Q: The target is a PadR family transcriptional regulator from unclassified Halobacteriales, possibly a single domain.

Target sequence: MSHQRLDETADETAAALVETLRSHGAGEEDPAAVTAEILTETERSIEDADPLQIDHGLVTQSLEELLLMFVGLRTNDASGKGIMEDLDRFLGVQPSPGTVYPTLHDLDERGLLDVHELVQTKEYLIDDEGAAAQALREAARQHRAMGQLFQRALEDIGDQ

Starting minibinder: MTERERRRAELLAKIAVAKRDFLAAYDRLMEAGPGDKKARIRFNMKARRFRIYVEQYMQALRQ

In silico complex, binder last:
Amino acid sequence: MSHQRLDETADETAAALVETLRSHGAGEEDPAAVTAEILTETERSIEDADPLQIDHGLVTQSLEELLLMFVGLRTNDASGKGIMEDLDRFLGVQPSPGTVYPTLHDLDERGLLDVHELVQTKEYLIDDEGAAAQALREAARQHRAMGQLFQRALEDIGDQ
Amino acid sequence: MTERERRRAELLAKIAVAKRDFLAAYDRLMEAGPGDKKARIRFNMKARRFRIYVEQYMQALRQ
Repeated sequence: MSHQRLDETADETAAALVETLRSHGAGEEDPAAVTAEILTETERSIEDADPLQIDHGLVTQSLEELLLMFVGLRTNDASGKGIMEDLDRFLGVQPSPGTVYPTLHDLDERGLLDVHELVQTKEYLIDDEGAAAQALREAARQHRAMGQLFQRALEDIGDQ
Repeated sequence: MTERERRRAELLAKIAVAKRDFLAAYDRLMEAGPGDKKARIRFNMKARRFRIYVEQYMQALRQ
């Protein structure tokens, strides 16, 4: 399909599709529904069964990866405000806009996110999906390694 | 070609690709079913990208 042919019909068809997508998602679906499902699955996989509680210092150290995750998982409205709402809702942390927005800007400059200015808001997309996935994999690997190190030490230190 | 015409042409090219990807992701989701989280995530990402590019193109037309 050539872009010239798409150009001749795309304005009307594309606008109709965008309005359908906006109408379908608005008010009927939680924009963070997939994030909530993953959080629930994560809580079930952790033996101590408490609600997922992550230290604020750890959240701050992994802020870049968390922002990538929230942007990638949202169905719509992946704005700075939406992402800060996700941090509060799922992790119970309220980093300042002075921390969150510079971090989003850095991810955009590095090609992991792409920022799009719309009429009344900024929305973020994952740009380089491979790089974003790699960042999440590396963070997961590092945190798993630390957890395994502590768990193994407990096997030797703990009373048996 | 002016800078404004170049911008609009670039957005139209992005829209063509994003529309194709969105429709393919939709077909995969319908085939896999709503319980397939990977298909849902991929559809959501492609739908959002397509919507955003169209909205940016419509903004560029007003300039």

A: All structures and effects here come from comparing computed models, not from measurements.

Q: What do the binder mutations Ala47Gly, Arg49Asn, Glu55Asn and Gln59Met do together?

A: Ala47 grazes target Leu21, Arg49 touches Leu125 and hydrogen-bonds to Ile126's backbone, Glu55 meets Val18, Leu118 and Arg22, and Gln59 touches Leu118 and Val119. Predicted affinity falls sharply. The binder cannot be placed reliably; lost polar bonds or a helix loosened by glycine could be responsible.

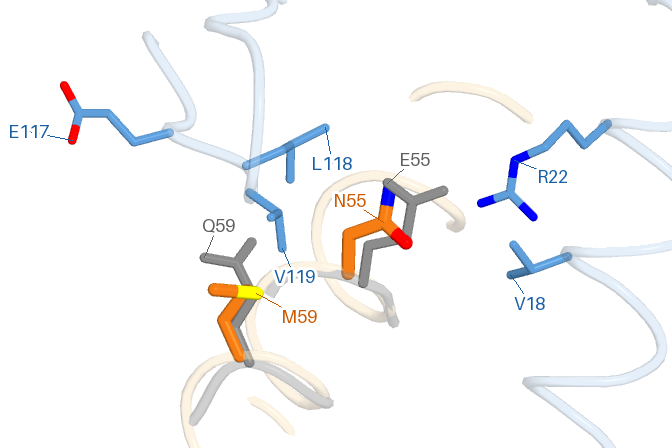
Glu55Asn and Gln59Met, overlaid on the earlier pose near target Arg22, Leu118 and Val119, with old side chains gray, new ones orange and target residues blue. These views use one predicted model apiece and draw its polar contacts as dashes; the text counts only contacts that most of the models share.

Q: And Arg51Leu alone?

A: Arg51 touches target Val18 and forms a salt bridge with Glu123, though it lies near positively charged Arg22. The predicted effect is strongly negative. No dependable pose emerges, suggesting that the bridge outweighs any repulsion.

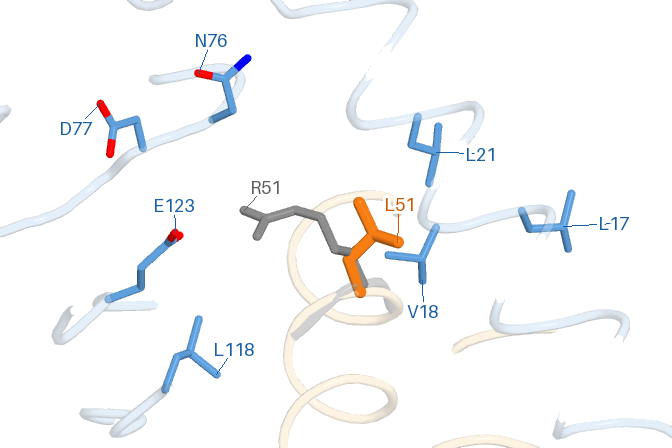
Arg51Leu, overlaid on the earlier pose near target Val18 and Glu123.

Q: What about Ile41His?

A: Ile41 rests against target Val34 and Leu73. The variant underperforms badly in silico. Its placement is uncertain, but a polar ring probably suits this hydrophobic patch poorly.

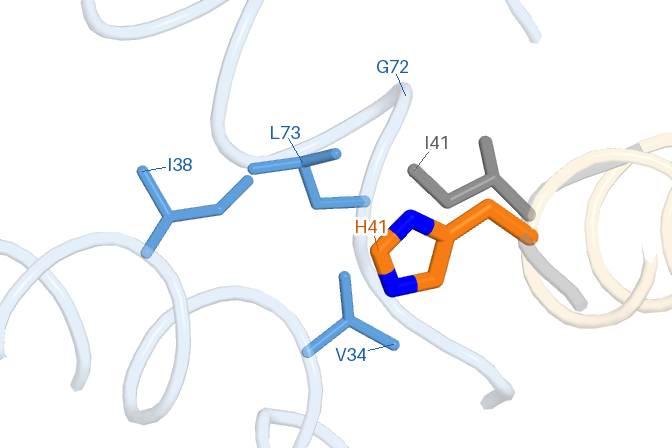
Ile41His, overlaid on the earlier pose near target Val34 and Leu73.

Q: Suppose Lys19Arg, Ala47Ile, Ile52Val and Leu61Pro come together?

A: Ile52 nestles among target His116, Leu118, Glu123 and Leu125, while the others make only glancing contacts. Predicted affinity decreases greatly. Ile47 gains packing on Leu21, but Val52 loses Leu118 and Glu123, and proline may disrupt the helix end. No single cause is isolated.

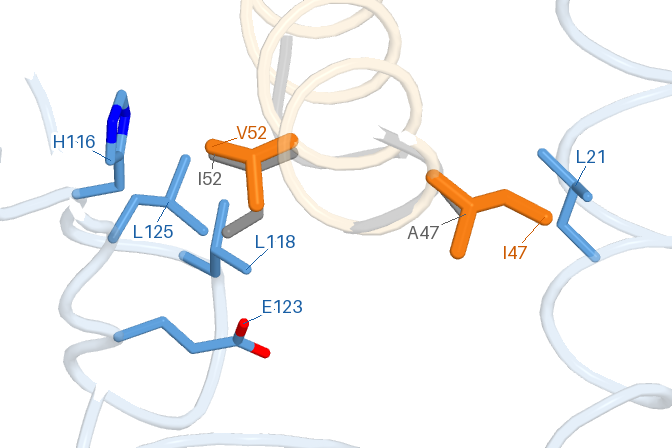
Ile52Val and Ala47Ile with target Leu21, His116, Leu118 and Leu125.

Q: How about Leu12Tyr, Arg49Val, Tyr57Lys and Arg62Ser?

A: Arg49 holds target Leu125 and Ile126, Tyr57 brushes Asp11, and the other two have no lasting contact. Predicted affinity falls steeply. The binder shifts, and although Lys57 pairs with Asp11, Val49 cannot supply arginine's backbone hydrogen bond, which may contribute.

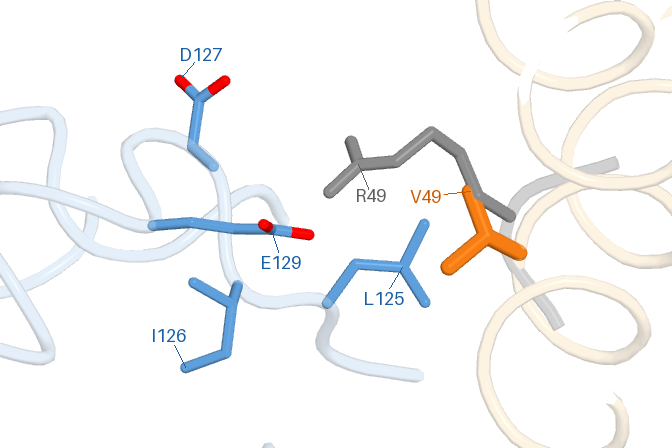
Arg49Val beside target Leu125 and Ile126.

Q: What happens with Lys37Ile?

A: Lys37 lies against target Val34 and Ile38 and forms a salt bridge with Glu41. Predicted affinity rises greatly, and this variant becomes the reference. Ile37 keeps only Ile38, while the binder's first helix gains contacts with target Leu17, His24 and Ala26. A compact hydrophobic residue may seat the binder better than the charged one.

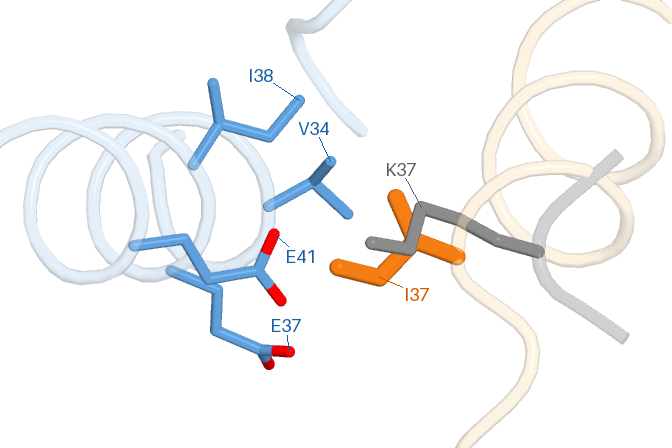
Lys37Ile near target Val34, Ile38 and Glu41.

Q: On that background, what do Thr2Ser, Met30Gln, Phe43Tyr and Met58Glu do?

A: Phe43 skims target His24, Gly25 and Ala26, Met58 touches Ala14 and Val18, and the others have no stable partners. The variant outperforms in silico, and all four mutations join the reference. Tyr43 hydrogen-bonds to the backbone of the residues phenylalanine skimmed, while Glu58 makes less contact. The added hydroxyl is a plausible cause, though it is not tested alone.

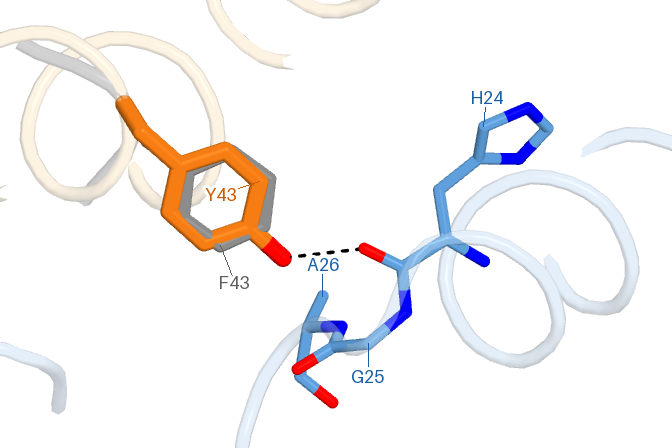
Phe43Tyr beside target His24, Gly25 and Ala26.

Q: And Phe22Tyr, Arg40Gln, Arg42Tyr and Gln56Asn?

A: Phe22 touches target Leu21 and His24, Arg40 pairs with Glu29 and Glu37, Arg42 pairs with Glu129, and Gln56 hydrogen-bonds to His116. The predicted effect is heavily negative. Asn56 keeps its bond, but Tyr22 loses His24 and both arginines' salt bridges vanish. Removing charge opposite the target's glutamates may be part of the cost.

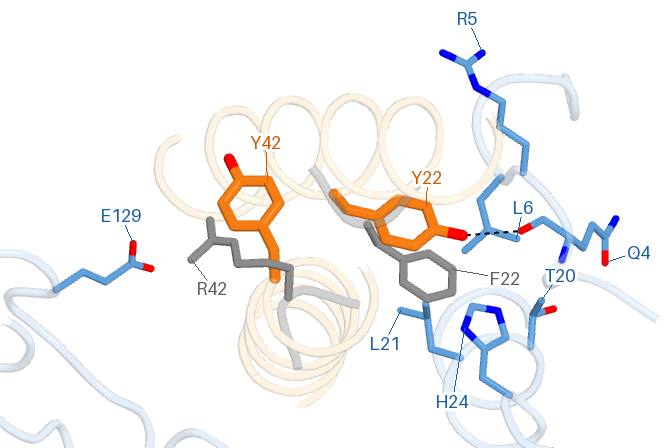
Phe22Tyr and Arg42Tyr with target Leu21, His24 and Glu129.

Q: What does Arg40Val do by itself?

A: Arg40 bridges target Glu29 and Glu37. Predicted affinity decreases. Valine merely brushes Val34, so this position seems to need a long, positive side chain.

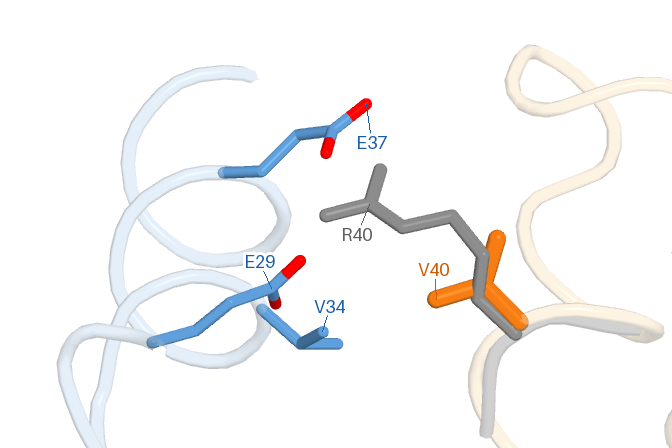
Arg40Val near target Glu29, Val34 and Glu37.

Q: What of Leu12Glu, Phe50Leu, Ile52Leu and Gln59Glu?

A: Leu12 grazes target Thr13, Phe50 covers Leu17, Thr20 and Leu21, Ile52 sits between His116 and Leu125, and Gln59 touches Val119. This variant underperforms by a wide margin in silico. The pose moves, Leu50 loses Thr20 and Leu21, Leu52 loses Leu118, and neither glutamate finds a partner. The missing aromatic ring and extra negative charge facing an acidic target are both suspects.

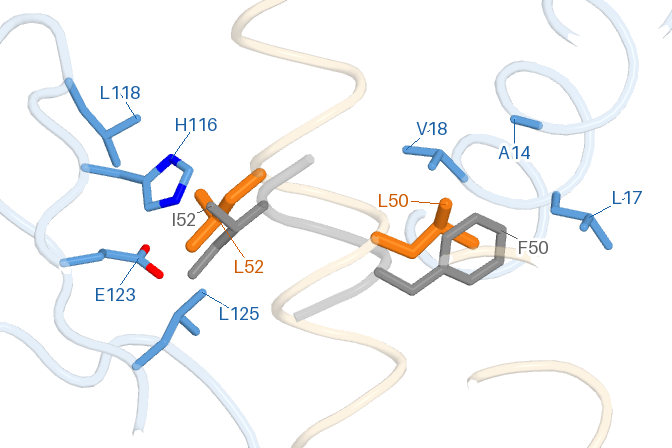
Ile52Leu and Phe50Leu with target Leu17, Val18, His116 and Leu125.

Q: How does Gln56Lys fare?

A: Gln56 leans on target His116 and hydrogen-bonds to it. Predicted affinity is essentially unchanged, so glutamine stays. Lysine reproduces both interactions, probably because it is also long and flexible with a polar tip.

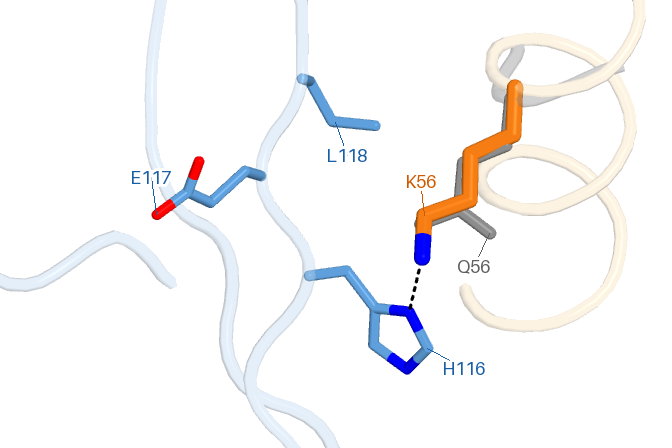
Gln56Lys beside target His116.

Q: And Ile37Val?

A: Ile37 contacts target Ile38. The predicted effect is neutral, and isoleucine is retained. Valine reaches the same residue, so a smaller branched side chain apparently suffices.

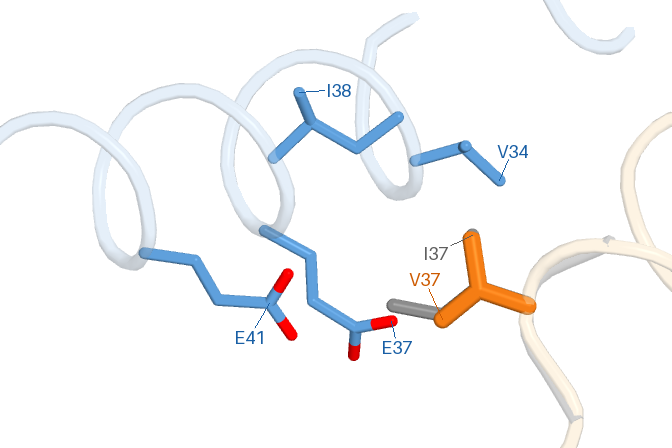
Ile37Val beside target Ile38.

Q: What if Ile37Val comes with Leu23Ile, Arg48Lys and Glu58Asp?

A: Ile37 touches target Ile38, Leu23 touches His24, and Glu58 skims Ala14 and Val18. Arg48 hydrogen-bonds to the backbones of Val71, Arg74 and Tyr124 and lies against Thr75, Asn76 and Leu125. Predicted affinity falls a long way. Lys48 loses Tyr124, Asn76 and Leu125, and Ile23 loosens on His24. Valine is tolerated alone, so the loss of arginine's broad hydrogen-bonding group is a likely, unproven, cause.

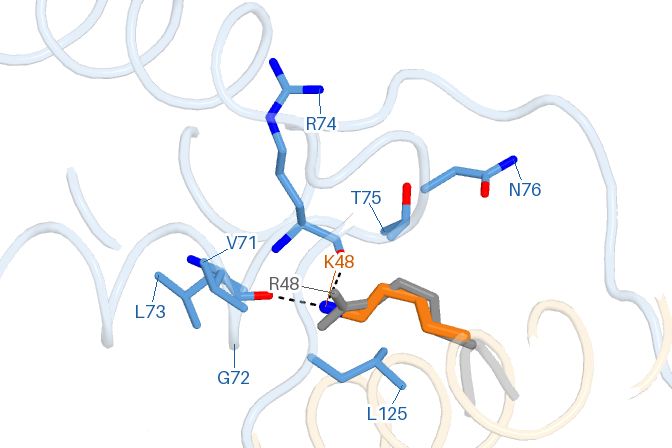
Arg48Lys near target Val71, Arg74, Thr75 and Leu125.

Q: What about Gln56Trp?

A: Gln56 has its hydrogen bond and packing with target His116. The predicted effect is negative. Tryptophan still touches His116 but bonds to Glu117's backbone instead, apparently a poorer arrangement for this bulky ring.

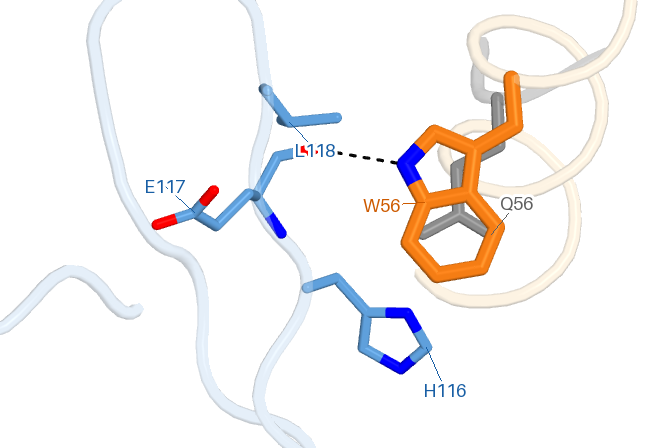
Gln56Trp beside target His116 and Glu117.

Q: And Ile15Leu?

A: Ile15 rests on target Leu17. Predicted affinity decreases. Leucine touches the same residue, so the contacts do not explain the difference.

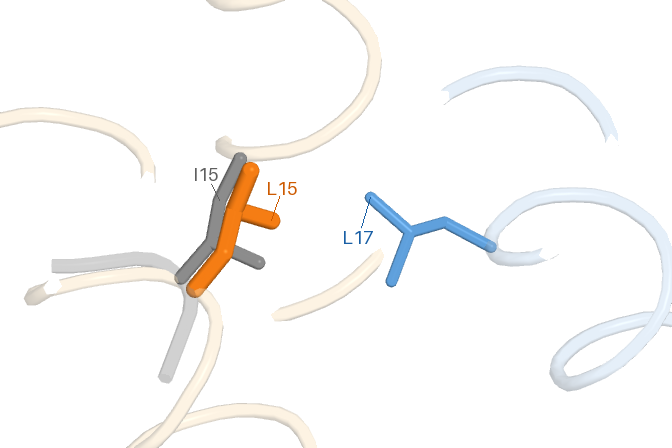
Ile15Leu beside target Leu17.

Q: How do Lys19Met, Arg42His, Ile52Ser and Gln59Phe do together?

A: Lys19 grazes target Leu17 and Thr20, Arg42 pairs with Glu129, Ile52 touches His116, Leu118, Glu123 and Leu125, and Gln59 meets Val119. The variant performs about equally in silico, and the reference stands. His42 loses the bridge, Ser52 keeps only His116 but adds a hydrogen bond to it, and the others make similar contacts. Neither Arg42 nor Ile52 looks indispensable, though compensation is possible.

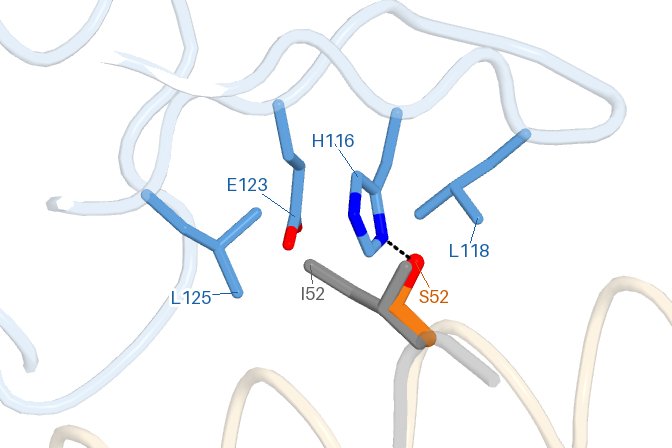
Ile52Ser near target His116, Leu118, Glu123 and Leu125.

Q: What does Lys19Arg do alone?

A: Lys19 only brushes target Leu17 and Thr20. Predicted affinity holds steady, and lysine remains. Arginine makes the same faint contacts, as might be expected at the interface's edge.

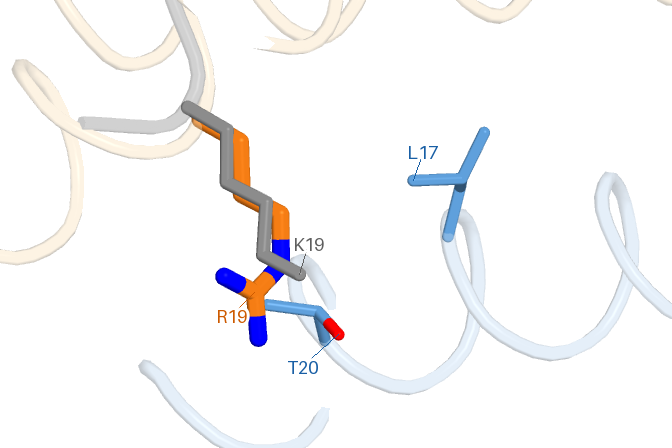
Lys19Arg near target Leu17 and Thr20.

Q: Which design is best overall?

A: The one carrying Thr2Ser, Met30Gln, Lys37Ile, Phe43Tyr and Met58Glu. Its interface is confidently modelled, and its predicted affinity is far above the starting design's.

Final sequence: MSERERRRAELLAKIAVAKRDFLAAYDRLQEAGPGDIKARIRYNMKARRFRIYVEQYEQALRQ

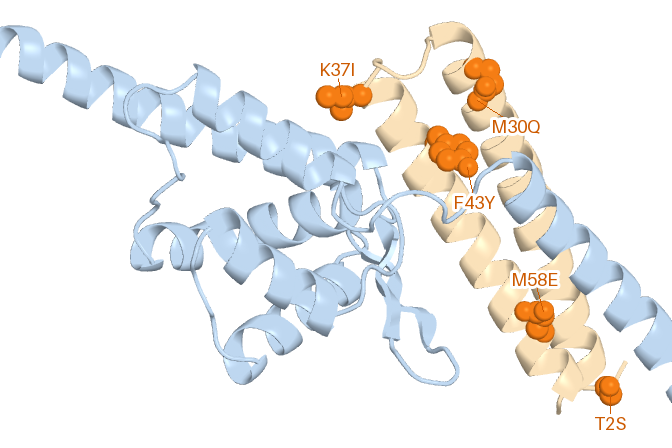
The final complex, with the target pale blue, the binder pale orange and side chains that differ from the start as orange spheres.

Q: What does this target want from a binder?

A: The predictions favor an interface carried mainly by the binder's second helix, combining hydrophobic packing with well-placed positive charge. Single mutations support a branched hydrophobic residue at 37 against target Ile38, isoleucine at 41 against Val34 and Leu73, arginine at 40 for Glu29 and Glu37, and arginine at 51 for Glu123. Position 56 suits glutamine or lysine bonding to His116, and on the first helix, position 15 prefers isoleucine beside Leu17.

Combined mutations suggest, less firmly, keeping Tyr43, Arg48 and Arg49 for hydrogen bonds to the target's backbone, and Phe50 over its Leu17 and Leu21. Binder positions 19, 42, 52 and 59 appear to allow some variation. The predictions argue against lysine at 37, histidine at 41, tryptophan at 56, and trading the arginines at 40 or 51 for hydrophobic side chains.